Reading a minibinder's interface with D-ribose pyranase

A phenylalanine on a loop of D-ribose pyranase, from the Terrabacteria group, offered a broad aromatic surface in a site built mostly of loops. A 63-residue minibinder with three helices was modelled against this site. All structures and outcomes here came from computation and remain plausible predictions, untested by experiment.

Target sequence: MLRTGILHPELGAWLARLGHHDRLLISDAGYPMVPGAARIDLGFAPGRPGLLEVVEAVVAVLPLERVWVAAELPEQQPGFFRHLEALLPAGVPVERLADHETFKATAAGVPLMVRTGEFTPFANCLLECGVGF

Starting binder: MTQAEREGMYRKAKKVLKEAAEEQGSSMAAILLRQLEEAQERGEVSDELEEWLERFYKLYAMN

The predicted pose of the binder on its target:
Amino acid sequence: MLRTGILHPELGAWLARLGHHDRLLISDAGYPMVPGAARIDLGFAPGRPGLLEVVEAVVAVLPLERVWVAAELPEQQPGFFRHLEALLPAGVPVERLADHETFKATAAGVPLMVRTGEFTPFANCLLECGVGF
Amino acid sequence: MTQAEREGMYRKAKKVLKEAAEEQGSSMAAILLRQLEEAQERGEVSDELEEWLERFYKLYAMN
Repeated sequence: MLRTGILHPELGAWLARLGHHDRLLISDAGYPMVPGAARIDLGFAPGRPGLLEVVEAVVAVLPLERVWVAAELPEQQPGFFRHLEALLPAGVPVERLADHETFKATAAGVPLMVRTGEFTPFANCLLECGVGF
Repeated sequence: MTQAEREGMYRKAKKVLKEAAEEQGSSMAAILLRQLEEAQERGEVSDELEEWLERFYKLYAMN
């Protein structure tokens, strides 16, 4: 029986297993493979699914402690970043890492990367799981 | 752009898409590669496909 929320079976299973302080990467279509991470590649057409809709679905079921983005995102895509911030629960800090290279280095070692079909440059975020209670 | 220049651009695009599909496991690169190959077999690559190729290339090249 399928429930509301995320119906993708592999993604749903991962989100149920992630614990406090676990991290996951949600990335644009061009982001390179993270060595050692499980990879869920959702892209099925240019721009689709967009990063914002994937983030919205994830945060509806995943408690968050912190979010990271590369500084280029708010600097070069301010409207996109504003929409991303609006999706996050109140009080979750969003940390701006110095640049895209720093973001990639910080995302190294995540257990899961979810690659979207997003074509907006720098539209990547790293999520740290919080406590559900 | 001449036909020769356009064909050169497509060869470069296919090389990048093959790399991204094979080395980075990119489903998007695999999709775009198939679309480009099929369009070339039909003798016409649409402006829309060329735009998607350019945008993907820019994303990929940043990495």

At the start, the binder's Met28, Arg55, Phe56 and Leu59 gathered around that ring, target Phe119. Binder Ile31 and Trp52 rested on target Phe44 and Pro46, respectively, while binder Gln24, Ser27 and Asn63 supplied hydrogen bonds. Every substitution below was made in the best binder so far, called the incumbent.

The binder was first modified through Gln24 to Arg, in helix 1, and its predicted affinity fell. Both residues touched target Pro32 and bonded through their backbone to target Arg115. Arginine, however, traded a hydrogen bond with the target backbone at Met33 for one at Gly30, suggesting that the shorter, neutral amide fitted better. The starting design stayed.

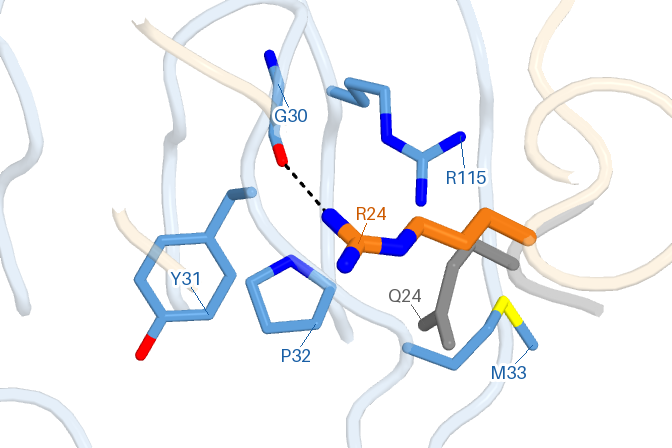
Gln24 to Arg, with the old side chain gray, the new one orange, and target Gly30, Tyr31, Pro32, Met33 and Arg115 blue. These views use one predicted model apiece and draw its polar contacts as dashes; only those that persist from model to model count as bonds in the text.

With Glu23 to Lys in helix 1, the binder was predicted to bind better. Either side chain only grazed target Met33, but binder Gly25 gained a backbone hydrogen bond to target Arg115. The charge reversal may therefore have acted indirectly, through the neighbouring loop. This variant became the incumbent.

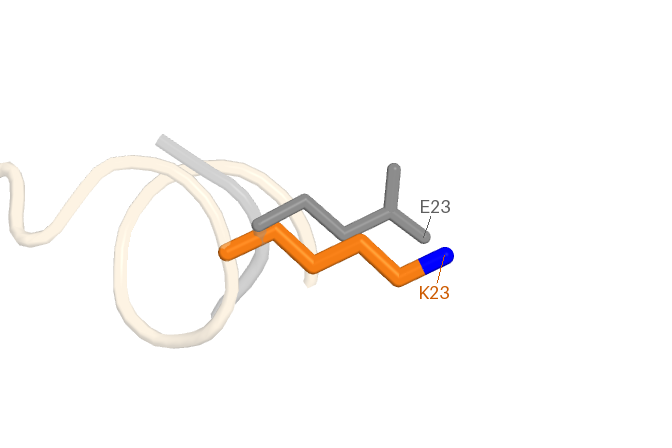
Glu23 to Lys, with no target residue near enough to draw.

The variant carrying Met62 to Arg, in helix 3, roughly matched the incumbent in modelled binding. Arginine kept the contact with target Phe122 and also reached target His100. The wider reach brought no clear benefit, and methionine stayed.

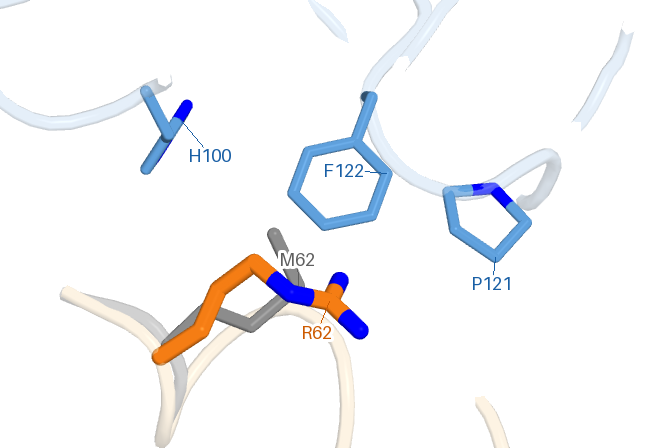
Met62 to Arg beside target His100, Pro121 and Phe122.

I'd call Asn63 to Asp, at the binder's C-terminus, a heavy loss for predicted binding. Asparagine had touched target Pro32 and hydrogen-bonded to target His100 and the Gly30 backbone, whereas the variant could not be placed reliably. Aspartate lacks the amide's hydrogen-bond donor and adds negative charge, either of which might have been responsible.

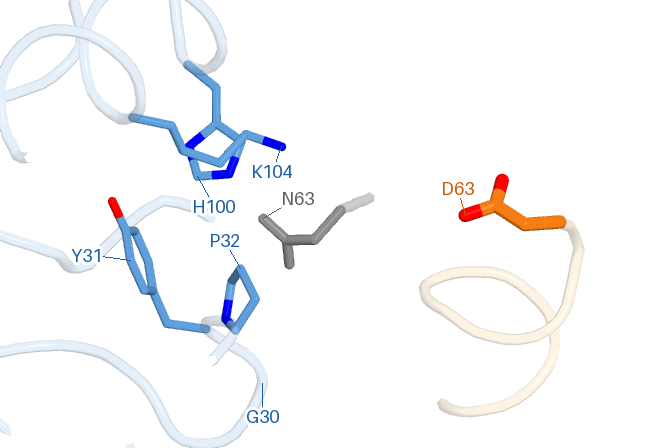
Asn63 to Asp, overlaid on the earlier pose near target Gly30, Pro32, His100 and Lys104.

Gln24 to Glu in helix 1, together with Phe56 to Gly, Lys58 to Met and Leu59 to Ile in helix 3, greatly weakened computed binding. Glycine gave up the ring's contact with target Ala29 and scarcely reached Phe119, and hydrogen bonds to target Arg115 and Asp41 disappeared. New contacts, including Met58 with target Pro121 and Ile59 with target Ala29 and Gly30, did not compensate. This variant alone could not apportion the blame.

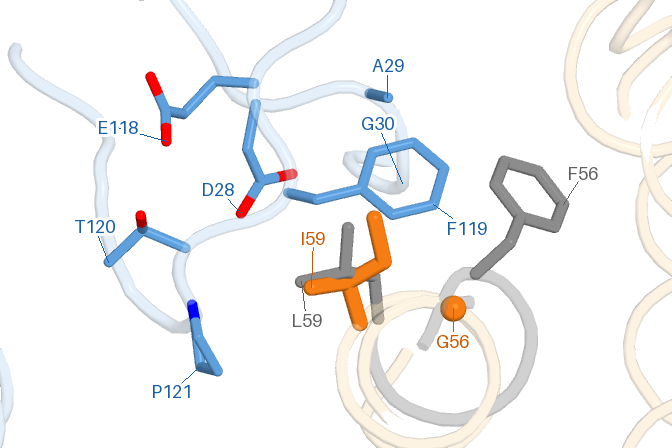
Leu59 to Ile and Phe56 to Gly near target Ala29, Gly30, Phe119 and Pro121.

When the binder was changed through Phe56 to Ala alone, its predicted affinity fell sharply. Alanine still touched target Phe119 but no longer Ala29. Binder Leu32 and Leu59 picked up contacts in that patch, while binder Gly25 and Ser27 lost their bonds to target Arg115 and Asp41. The large ring probably helped seat the whole interface.

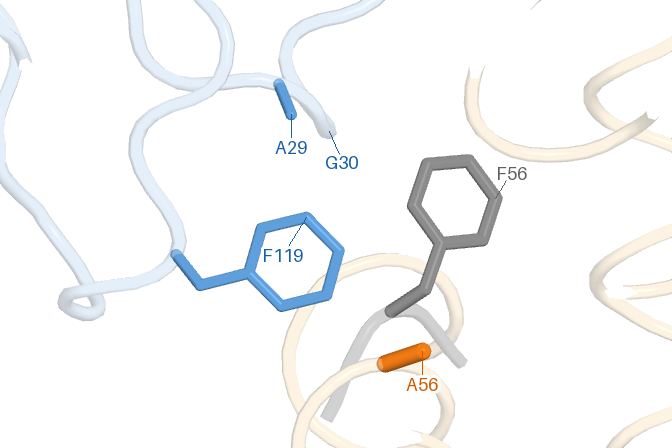
Phe56 to Ala beside target Ala29, Gly30 and Phe119.

With Leu59 to Met in place, the binder was expected to bind far worse. Methionine retained leucine's contacts with target Phe119 and Pro121 and added Asp28, Ala29 and Gly30, while binder Met28 lost target Gly117. The longer, more flexible chain may have disturbed the fit, though the contacts gave no clear explanation. Touching more of a target need not help.

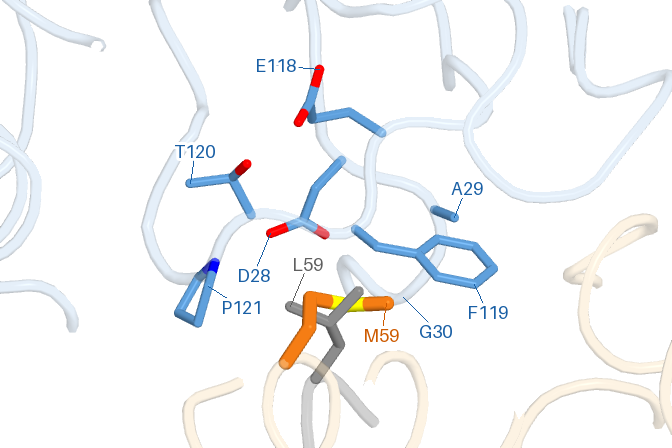
Leu59 to Met among target Asp28, Ala29, Gly30, Phe119 and Pro121.

The variant carrying Leu32 to Phe, in helix 2, fell far short of the incumbent in modelled binding. Leucine had only brushed target Pro46 and Phe119, and the ring pressed against both. Meanwhile binder Met28 lost target Ala29 and Gly117, and binder Gly25 lost its bond to target Arg115. The extra bulk plausibly displaced its neighbours.

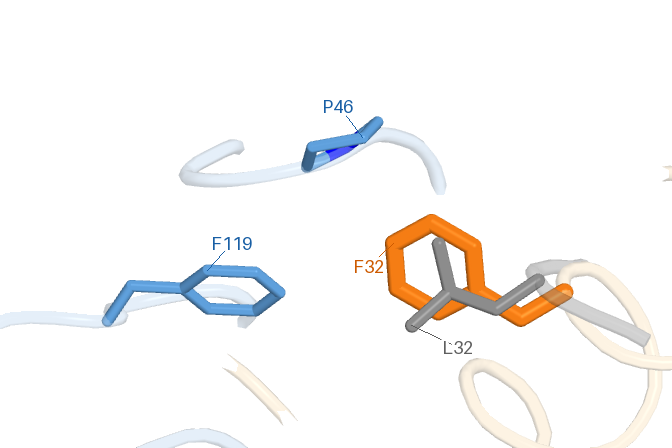
Leu32 to Phe beside target Pro46 and Phe119.

I'd count Phe56 to Glu as a major setback for predicted binding. The ring had lain against target Ala29 and Phe119, and no dependable bound arrangement emerged with glutamate. Burying a carboxylate against nonpolar groups is costly, though the alanine variant suggested that losing the ring was damaging in itself.

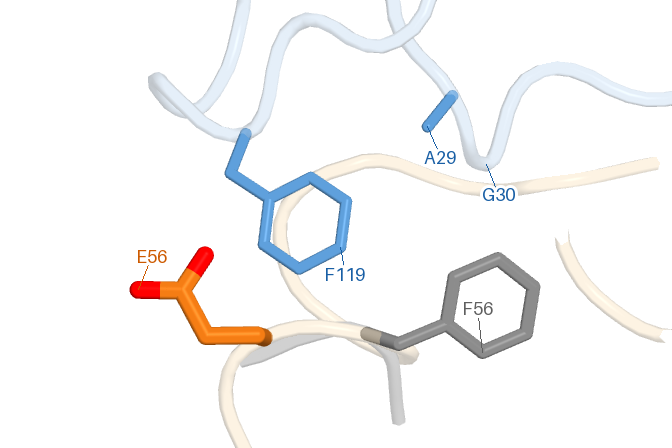
Phe56 to Glu, overlaid on the earlier pose near target Ala29, Gly30 and Phe119.

Thr2 to Ser, Ser27 to Asn, Arg55 to Gln and Met62 to Arg together strengthened computed binding. In helix 2, Asn27 kept serine's backbone bond to target Asp41, nestled against Asp41 and Gly43, and added hydrogen bonds to both their backbones. Ser2, near the N-terminus, made no lasting contact, Gln55 in helix 3 still met target Phe119, and Arg62 again reached target His100. An amide suits exposed backbone, making Asn27 an attractive explanation, but only Arg62 had been tried alone, with little effect. All four passed into the new incumbent.

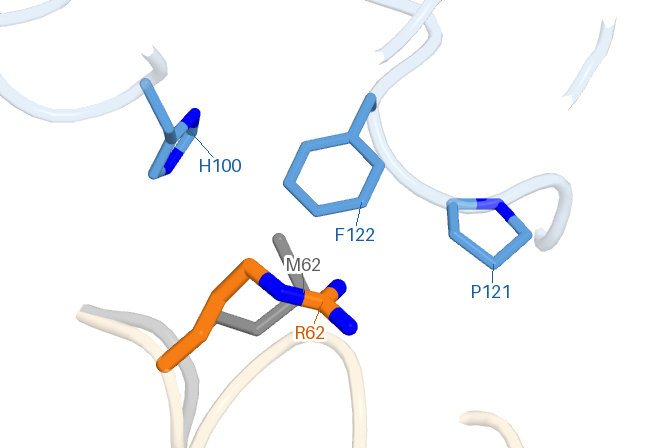
Met62 to Arg near target His100, Pro121 and Phe122.

The binder was next altered through Ala61 to Lys, in helix 3, and its predicted affinity held about steady. Neither residue engaged the target consistently, so the charge presumably met solvent. Alanine stayed.

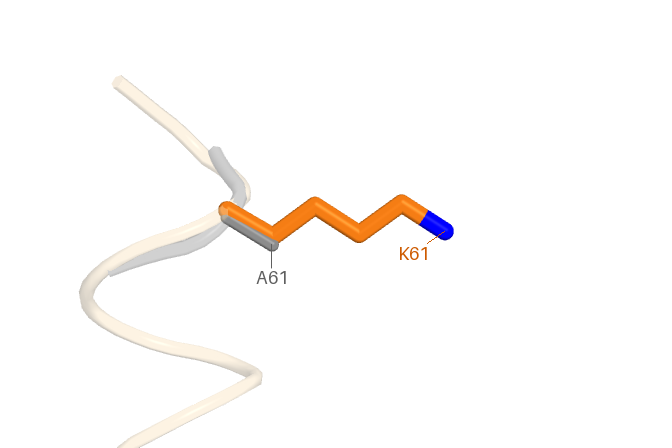
Ala61 to Lys, with no target residue close enough to show.

With Lys58 to Asn in place, the binder was expected to bind about as well. This position had no stable target partner before or after, which probably explained the indifference to charge. Lysine was retained.

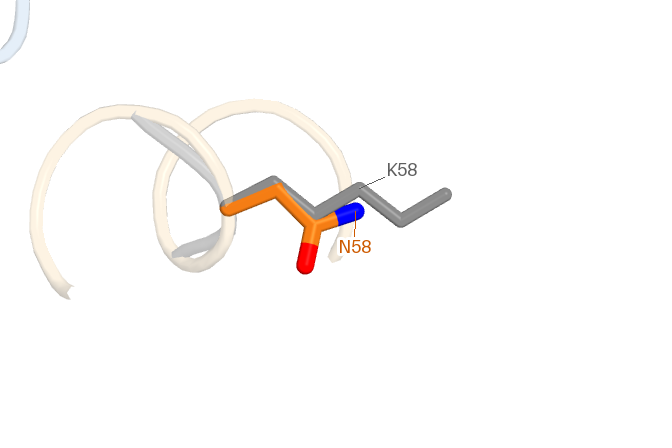
Lys58 to Asn, with no target residue within drawing range.

The variant carrying Gln24 to Tyr, Ile31 to Val, Leu59 to Ser and Arg62 to Lys trailed the incumbent badly in modelled binding. It had no trustworthy placement, so its contacts could not be read. On the target, the original residues had met Pro32, Met33 and Arg115; Phe44; Asp28, Gly30 and Phe119; and His100 and Phe122, respectively. A small polar serine beside target Phe119 was one suspect, but no substitution was isolated.

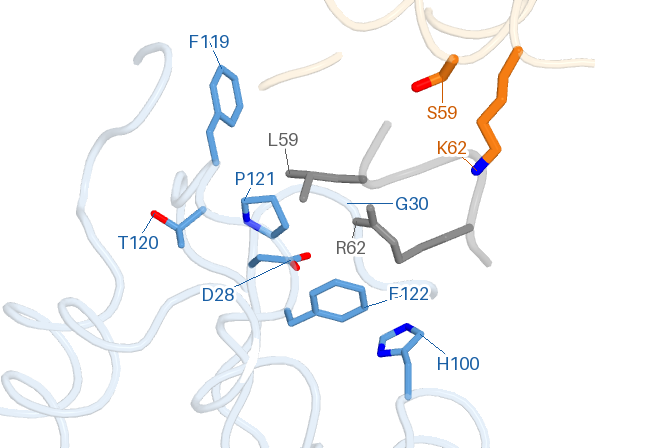
Leu59 to Ser and Arg62 to Lys, overlaid on the earlier pose near target Asp28, Gly30, His100, Phe119 and Phe122.

I'd call Tyr60 to Phe, in helix 3, a loss for predicted binding. Both rings merely skimmed target Gly30, so the contacts did not explain why removing the hydroxyl mattered.

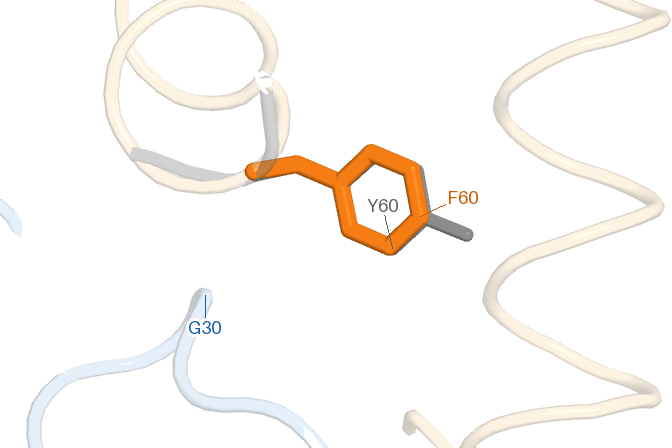
Tyr60 to Phe beside target Gly30.

Met9 to Phe, in helix 1, left computed binding essentially as it was. One hydrophobic residue replaced another, neither in sustained contact with the target, and the incumbent stood.

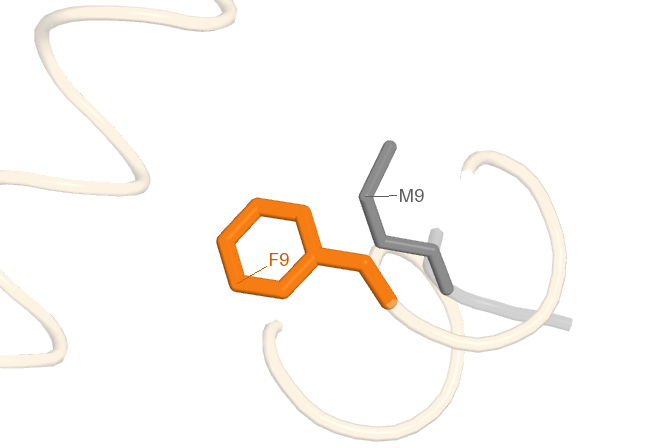
Met9 to Phe, with no target residue near enough to appear.

The binder was modified through Asn27 to Thr, Met28 to Leu, Trp52 to Ile and Arg62 to Lys, and its predicted affinity dropped. Thr27 kept only its backbone bond to target Asp41, and neighbouring Leu28 lacked methionine's contacts with target Ala29 and Gly117. Ile52 in helix 3 still met target Pro46 and Phe119, while Lys62 exchanged target His100 for Pro121. Binder Gly25 also lost its bond to target Arg115. Shorter reach from helix 2 may have contributed, but the effects could not be separated.

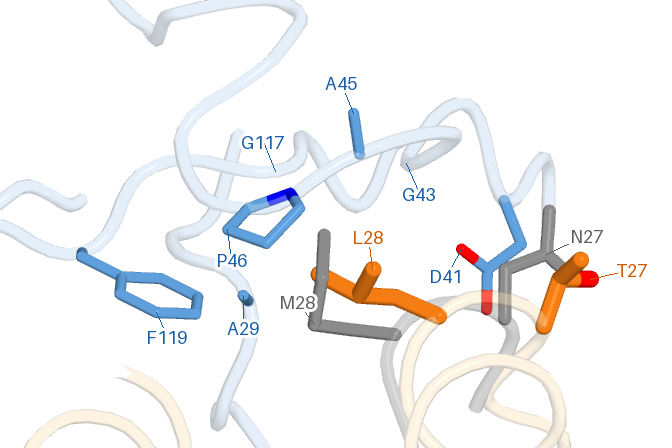
Met28 to Leu and Asn27 to Thr near target Ala29, Asp41, Gly43, Gly117 and Phe119.

The best design overall thus carried Glu23 to Lys, Thr2 to Ser, Ser27 to Asn, Arg55 to Gln and Met62 to Arg. It was predicted to bind far better than the start, with a confidently modelled interface.

Final binder: MSQAEREGMYRKAKKVLKEAAEKQGSNMAAILLRQLEEAQERGEVSDELEEWLEQFYKLYARN

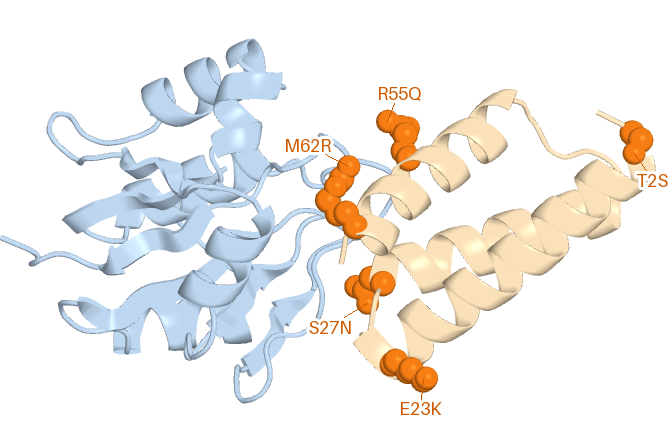
The final complex, with the target pale blue, the binder pale orange, and side chains differing from the start as orange spheres.

The predictions favored a closely fitted nonpolar cluster around target Phe119: an aromatic ring at binder position 56 and leucine at 59, accompanied by Met28 and Trp52, with Ile31 covering target Phe44. Around this cluster they favored neutral amides able to bond to the target backbone, namely binder Gln24, Asn63 and, less certainly, Asn27. Lysine was preferred to glutamate at binder position 23, while positions 9, 58, 61 and 62 tolerated the single substitutions tried. On the binder, the predictions argued against shrinking or charging Phe56, enlarging Leu32, swapping Leu59 for methionine, removing the hydroxyl of Tyr60, or putting charges in place of the amides at 24 and 63.